The target is a cupin domain-containing protein.

Target sequence: MFCKSNSKKYKDLLPGIGMKAVVYGEKTLMTEFLLKCGSVLPPHEHIHEQTGYLVSGKILLTFEGETYEVNPGDSWNIPGGVIHSAEALEDSVAIEVFTPRREEYLE

Starting nanobody, numbered sequentially along the chain: QVQLQESGGGLVQPGGSLRLSCAASGDISNARYVGWYRQAPGHQRELVAVKWSDGSTYYTESVKGRFTISRDNARKMVYLQMNSLKPEDTAVYYCNAGLLYRSGDRPKLEDYWGQGTQVTVSS

Predicted structure:
């Protein structure tokens, strides 16, 4: 599967947080998140392991008892079942890859 | 540190109402968010409702229009009004508050959780 950068629209997930399912296969899903400055993703967990990369902006990412100040170019891996939360300190763009696919994001 | 304690759970018939309360041991008026989560047996804890510091709210789709989150800063309370209850709402309900602390150069977001209160909806 191939996806042009402007071929899909963001879905609003939470106040100030949009998500776009960019590309996916049988096992993995790549998403792009837009986080408006001041938006907060409250604590949550899911079975899906996620690997992330910050494209632009700045976020606080909290998991496993630590809060990380994430700058562009930084990456993270959060194992499945691990509670995590985030706050955007600036308007931010993040890429997140999930395995298995988050089926609720494909609609 | 803040301690949260839920109350107001119980057994209720389908279509009934309950109001859950969450008492905080300290000031949570500056929390970045407050929320309610629930966990049914064999399921992961899921987000039910959140209220952010700017007053915006979120509700999971299955409770939208039936549940209302609110807070009373003077009493250090967070509430969940649950109307038109269904058997699928049966779960342990947890209160949550997220507070940002600064220790030197490092920010730390602390999430506080209550112990949970059981809500059972059955005919």
């Amino acid at each position: 599967m191939f996806c042009k950068s402007n071929s899909k629209k963001y879905k609003d997930l939470l106040p100030g947080i949009g998500m776009k399912a960019v590309v996916y296969g049988e096992k993995t899903l790549m998403t792009e998140f837009l986080l408006k400055c001041g938006s907060v993703l409250p604590p949550h967990e899911h079975i899906h392991e996620q690997t992330g990369y910050l494209v632009s902006g700045k976020i606080l990412l909290t998991f496993e008892g630590e809060t990380y100040e994430v700058n562009p170019g930084d990456s993270w891996n959060i194992p499945g079942g691990v509670i995590h939360s985030a706050e955007a300190l600036e308007d931010s763009v993040a890429i997140e890859v999930f395995t298995p696919r988050r089926e609720e994001y494909l609609e | 540190q803040v301690q949260l304690q839920e109350s107001g759970g119980g057994l209720v018939q389908p279509g009934g109402s309950l109001r859950l309360s969450c008492a905080a041991s300290g000031d949570i008026s500056n929390a970045r968010y407050v929320g309610w989560y629930r966990q049914a047996p064999g399921h992961q804890r899921e987000l039910v409702a959140v209220k952010w510091s700017d007053g915006s709210t979120y509700y999971t789709e299955s409770v939208k229009g039936r549940f209302t989150i609110s807070r009373d800063n003077a009493r250090k309370m967070v509430y969940l009004q649950m109307n038109s209850l269904k058997p699928e709402d049966t779960a342990v309900y947890y209160c949550n508050a997220g507070l940002l602390y600064r220790s030197g150069d490092r920010p730390k977001l602390e999430d506080y959780w209550g112990q949970g209160t059981q809500v059972t909806v059955s005919s």

Every structure and binding change here is computed rather than measured, reflecting how a structure prediction model rates each variant's interface.

P107L, in the nanobody's CDR3, likely favors complex formation. Proline and leucine both rest against the target's L60, so the partner stays the same, but the longer, more flexible leucine may fit that hydrophobic side chain better. This variant becomes the best design so far.

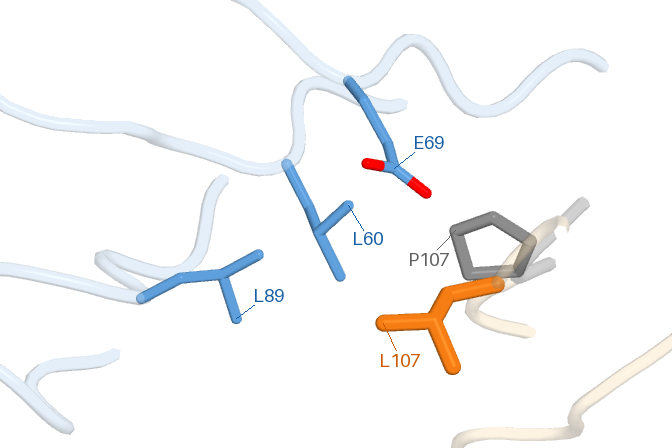
P107L near target L60, E69 and L89, with the old side chain in gray, the new one in orange and target residues in blue. Each close-up shows one of several predicted models, with close polar atoms joined by dashes; a bond that most other predictions lack is treated as absent in the text.

Versus the best design so far, R32N+S56I+K108F is predicted to bind far worse. The replacements remove CDR1's salt bridge from R32 to target E87, and alter both a faint CDR2 contact with target P15 and a CDR3 contact with target T67. The variant has no reliable modelled position on the target, and the blame can't be divided among the three.

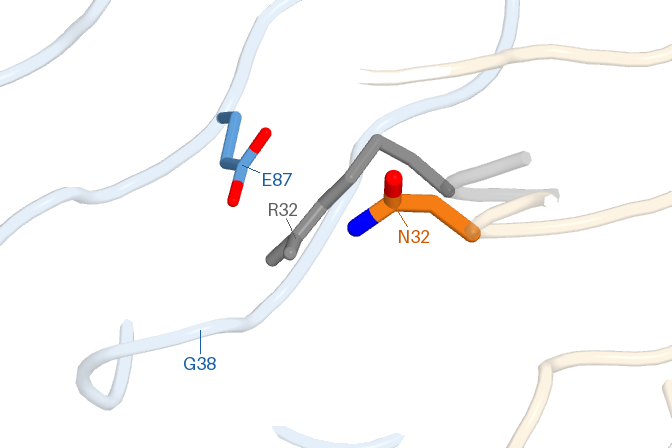
R32N beside target G38 and E87.

Next to the best design so far, the Y58F variant is expected to bind about equally well. Either ring at this CDR2 position lies against target L14, which suggests the tyrosine's hydroxyl adds little. Y58 stays.

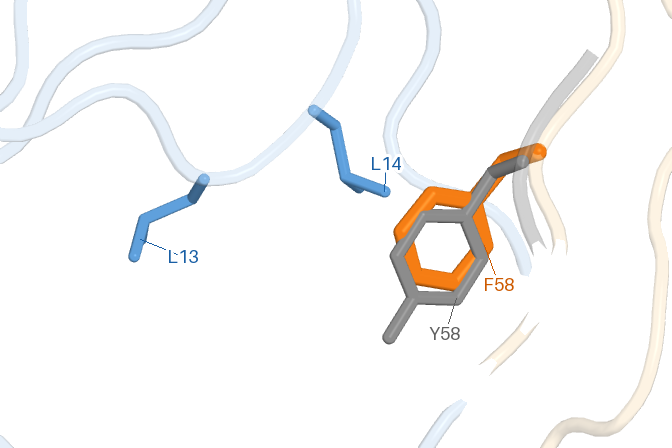
Y58F with target L13 and L14.

The sequence containing R106F+K108D+L109F is predicted to bind much more loosely. In the unchanged CDR3, R106 grazes target E69, K108 leans on target T67, and L109 hydrogen-bonds to T67 through its backbone. No convincing complex emerges for the variant. Trading away two positive charges and adding a negative one may suit this acidic stretch of the target poorly, though the new rings could also matter.

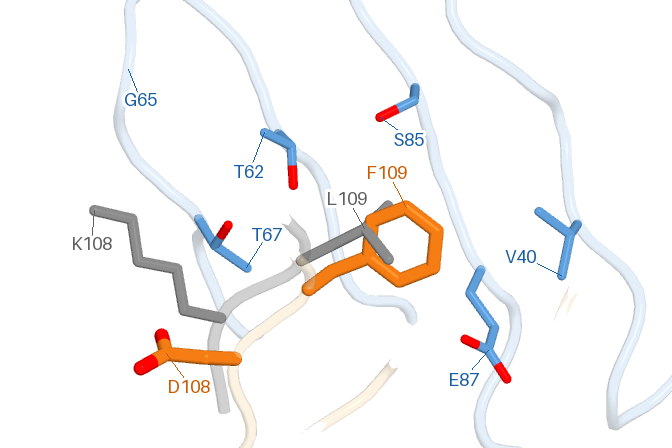
L109F and K108D among target V40, T62, G65, T67, S85 and E87.

D54N+Y58A+L109E likely disfavors complex formation strongly. The nanobody's D54 has no lasting contact to lose, but alanine removes the ring that covers target L14, and glutamate puts a charge where the CDR3 backbone meets target T67. Either could be costly, and the predicted arrangement is too uncertain to say which.

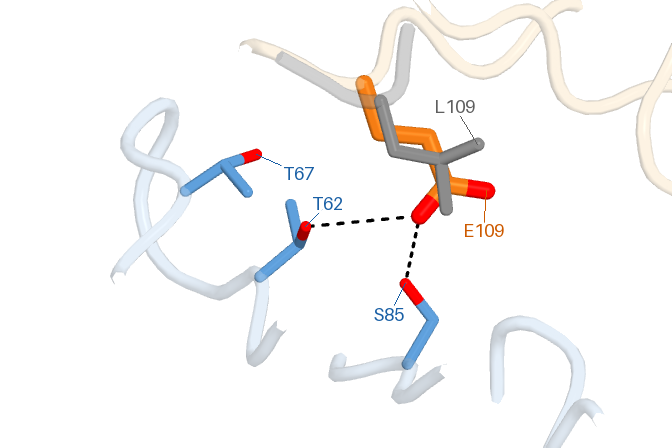
L109E near target T62, T67 and S85.

Versus the best design so far, Y58E alone is predicted to bind far worse. The aromatic contact with target L14 gives way to a carboxylate, and the model can no longer place the nanobody with confidence. A charged group is probably a poor partner for leucine, since it must shed water and gets no polar interaction in return.

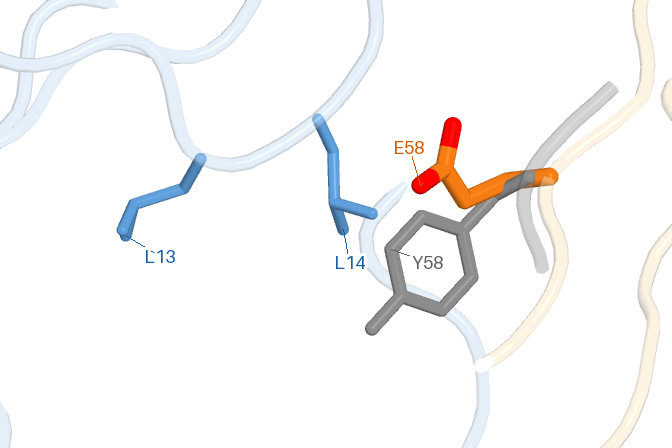
Y58E beside target L13 and L14.

The L109M variant is expected to bind the target better than the best design so far. Both residues make the same backbone hydrogen bond to target T67, so the contacts don't explain the gain. Methionine's unbranched side chain may simply settle more easily here. L109M is carried forward alongside P107L.

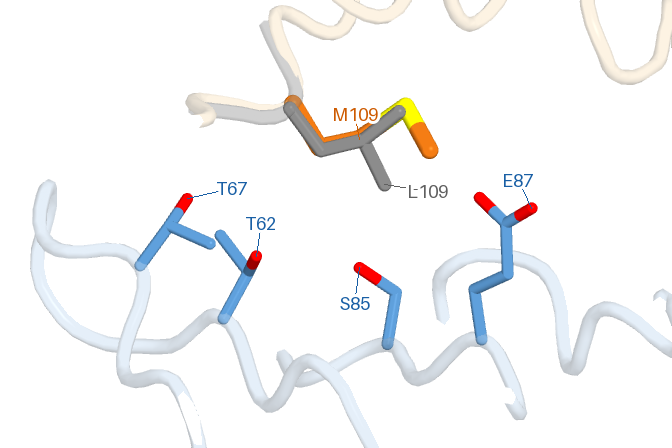
L109M with target T62, T67, S85 and E87.

The sequence containing R32G is predicted to bind much more loosely. Glycine has no side chain to continue the salt bridge with target E87, and no dependable binding arrangement is found. With just one replacement involved, this points to the CDR1 arginine as an important anchor.

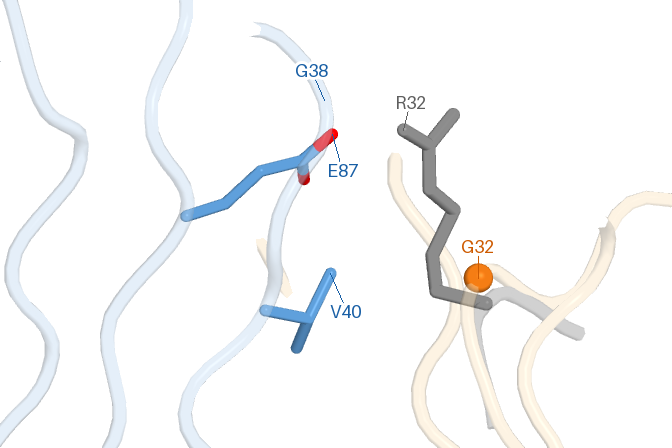
R32G near target G38, V40 and E87.

R32D likely disfavors complex formation. The salt bridge is replaced by an aspartate close to target E87, setting two negative charges side by side. The drop is smaller than with glycine, however, so charge can't be the whole story, and glycine may also loosen the loop. R32 stays.

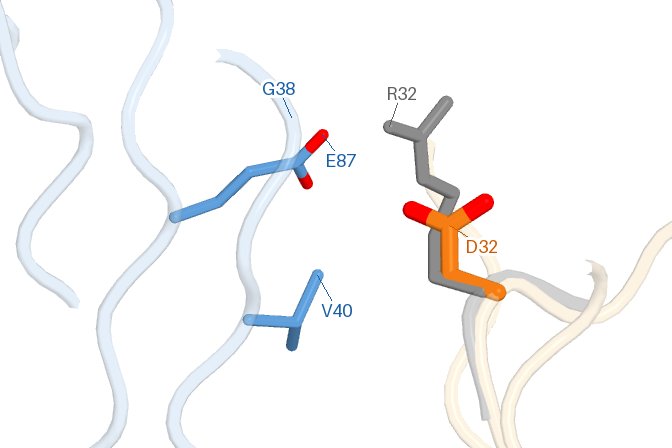
R32D near target G38, V40 and E87.

Versus the best design so far, Y33R+R106K+L107D is predicted to bind far worse. Y33 in CDR1 normally covers the target's V40, P42 and P43, while L107 meets target L60 and R106 only brushes target E66. The variant yields no trustworthy complex. Putting charges into two hydrophobic contacts is a plausible cause, though neither is tested alone here.

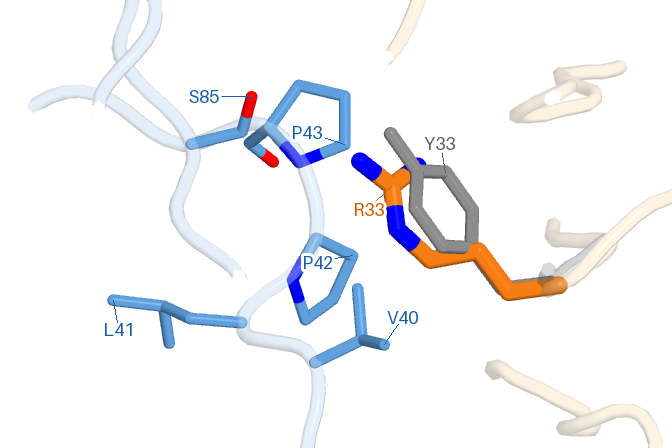
Y33R, with the variant overlaid on the earlier design's pose, among target V40, L41, P42, P43 and S85.

Next to the best design so far, the T57I variant is expected to bind about equally well. This CDR2 threonine only skims target P15, and isoleucine makes no consistent contact at all. Extra hydrophobic surface seems to offer little without something to lie against, and T57 is kept.

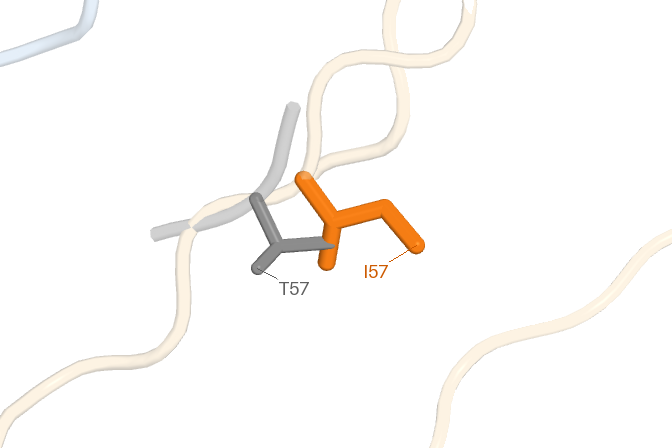
T57I, with no target residue close enough to be drawn.

The sequence containing L100M+R106Y+L107D is predicted to bind much more loosely. The nanobody's L100 and L107 both press on target L60, and both change here, along with the arginine that grazes target E66. The resulting pose is uncertain. L107D has now appeared in two large losses, which makes it a suspect without isolating it.

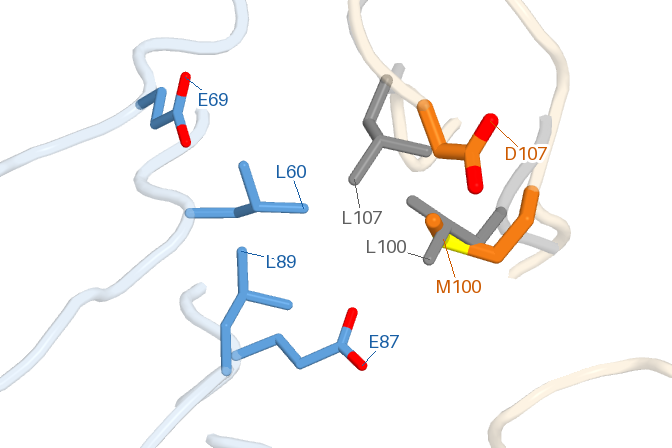
L100M and L107D around target L60, E69, E87 and L89.

D111Y likely leaves complex formation about where it was. The CDR3 aspartate touches target P43, whereas tyrosine also reaches target T62 and S85 and hydrogen-bonds to the latter. There is evidently room for a ring, but the added contacts bring no clear predicted gain, so D111 remains for now.

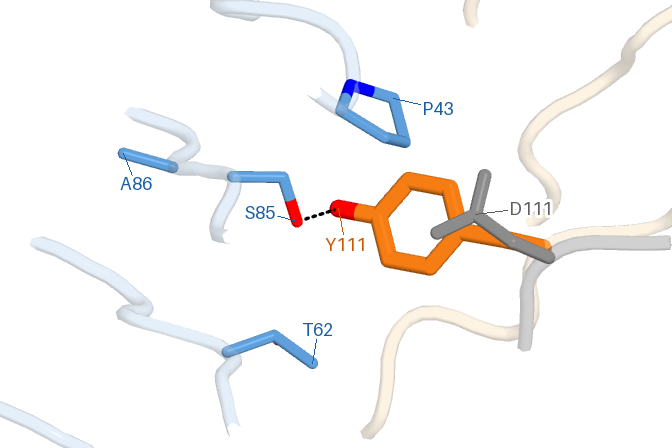
D111Y with target P43, T62, S85 and A86.

Versus the best design so far, L107E is predicted to bind far worse. Leucine sits firmly against target L60, while glutamate makes only glancing contact with the target's L60, T67 and L89. This single replacement suggests that the site needs nonpolar packing and tolerates an acid badly, in keeping with both L107D variants.

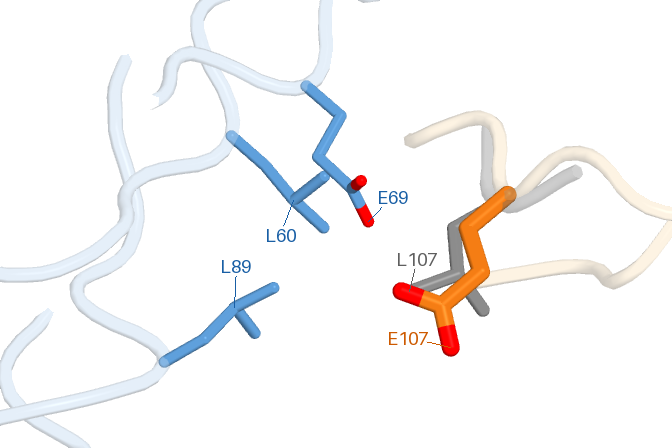
L107E near target L60, E69 and L89.

Next to the best design so far, the Y58V variant is expected to bind worse. Valine still touches target L14 and even adds target P15, so the list of partners doesn't explain the loss. Given that phenylalanine is tolerated and glutamate costs much more, the position seems to prefer a broad ring, with a small nonpolar group as only a partial substitute.

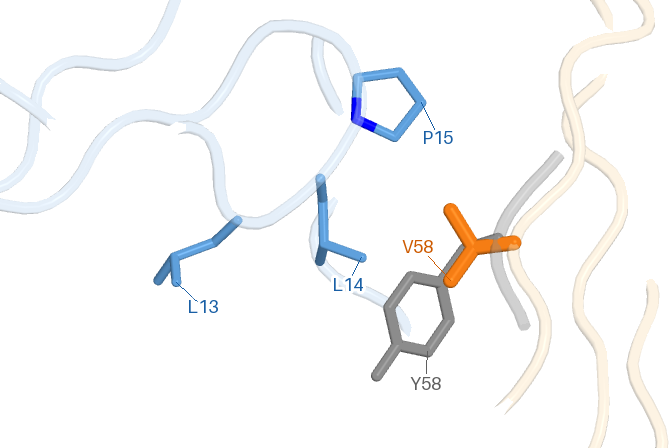
Y58V beside target L13, L14 and P15.

The sequence containing Y33G+T57N+L107Y is predicted to bind much more loosely. Glycine strips away the ring covering target V40, P42 and P43, tyrosine brings extra bulk to the contact with target L60, and asparagine replaces a threonine at the fringe. The model finds no firm placement. Losing Y33 is a reasonable explanation, but crowding at position 107 could contribute.

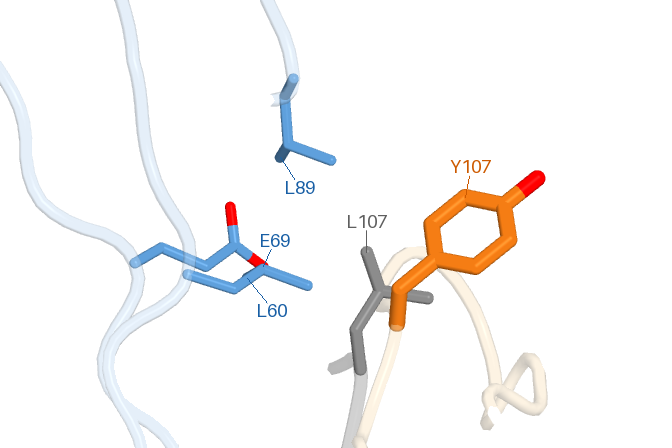
L107Y, with the variant overlaid on the earlier design's pose, near target L60, E69 and L89.

D54N+L100R+D111F likely favors complex formation strongly. R100 keeps the leucine's contact with target L60 and adds a salt bridge to target E87, a good use of arginine's long hydrocarbon stem and charged tip. F111 extends from target P43 to T62 and S85, while position 54 still makes no lasting contact.

Elsewhere, the nanobody's R32 now lies against target E87 and hydrogen-bonds to the backbone of target G38, and L107 picks up target L89. Since a ring at 111 changed little by itself, R100 is an appealing explanation, but no variant isolates it. All three replacements join the best design so far.

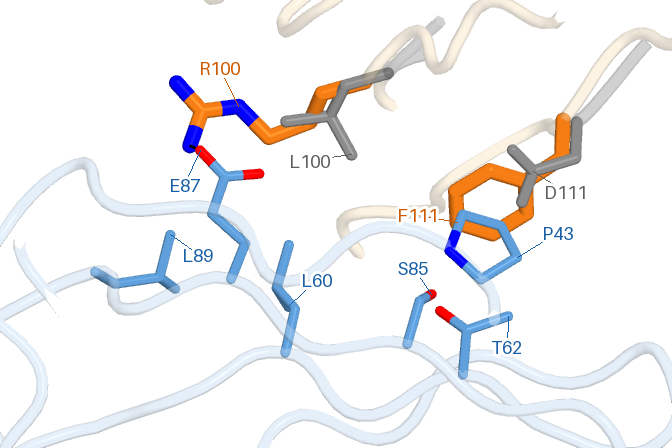
L100R and D111F with target P43, L60, T62, S85, E87 and L89.

Versus the best design so far, S56Y+R106H+L107M is predicted to bind worse. Y56 meets target P15 just as serine does, and H106 loses the arginine's light touch on target E66 and E69. M107 keeps target L60 but gives up target L89 and a backbone hydrogen bond to E69. The thinner CDR3 contacts may account for the decline, and none of the three is kept.

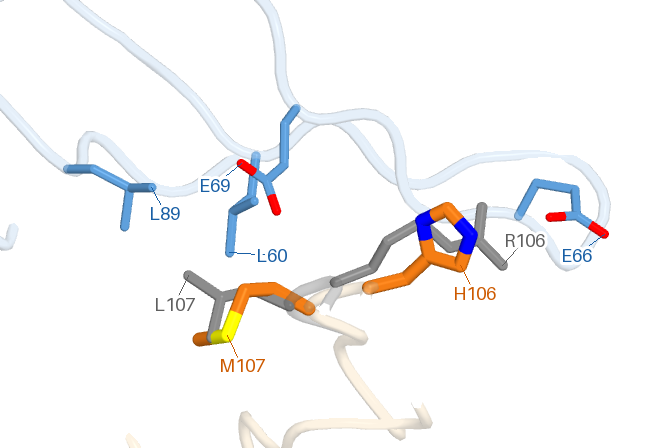
L107M and R106H near target L60, E66, E69 and L89.

Next to the best design so far, the K108R+E110D+F111W variant is expected to bind better. R108 retains the lysine's salt bridge to target E66, adds a hydrogen bond to the backbone of target G65, and rests on target T67. W111 keeps target P43, T62 and S85, spreads onto I83 and H84, and hydrogen-bonds to S85. Position 110 has no steady partner either way, and L107 loses target L89. The larger side chains at 108 and 111 plausibly share the gain, and all three replacements are kept.

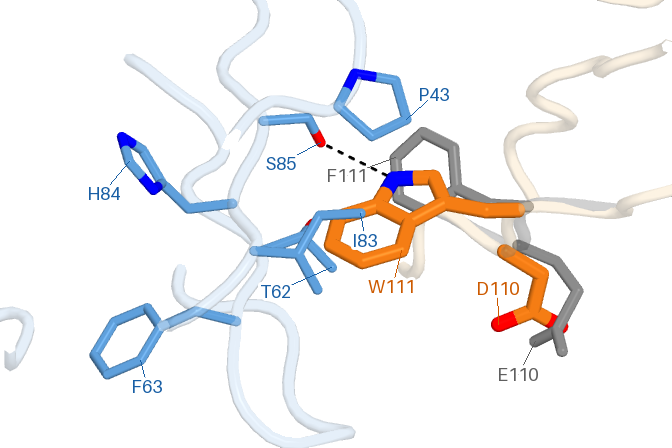
F111W and E110D with target P43, T62, F63, I83, H84 and S85.

This last variant is the overall best. It carries D54N+L100R+P107L+K108R+L109M+E110D+D111W, has a confidently modelled interface, and is predicted to bind far better than the starting nanobody.

Final sequence: QVQLQESGGGLVQPGGSLRLSCAASGDISNARYVGWYRQAPGHQRELVAVKWSNGSTYYTESVKGRFTISRDNARKMVYLQMNSLKPEDTAVYYCNAGLRYRSGDRLRMDWYWGQGTQVTVSS

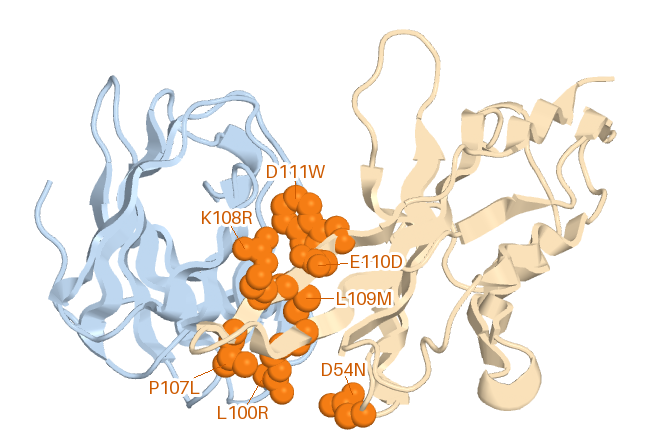
The whole final complex, with the target in pale blue, the nanobody in pale orange and side chains that differ from the start as orange spheres.

For this target, the predictions favor a binder that covers its nonpolar patches and offers positive charge to its glutamates. The target's L14, P15, V40, P42 and P43 are covered largely by the nanobody's aromatic Y33, Y37, W52, Y58 and W113. Of these, only position 58 is tested alone, and there tyrosine or phenylalanine does best. Target L60 is well served by leucine at 107. In CDR3, methionine is preferred to leucine at 109, whose backbone bonds to target T67, and tryptophan at 111 fits between target P43, T62 and S85, although its own contribution is uncertain.

The favored design faces target E87 with arginines at 32 and 100, and target E66 with arginines at 106 and 108, with the most direct evidence supporting R32. The predictions argue against giving up that arginine, shrinking the ring at 58, or placing an acid at 32, 58 or 107.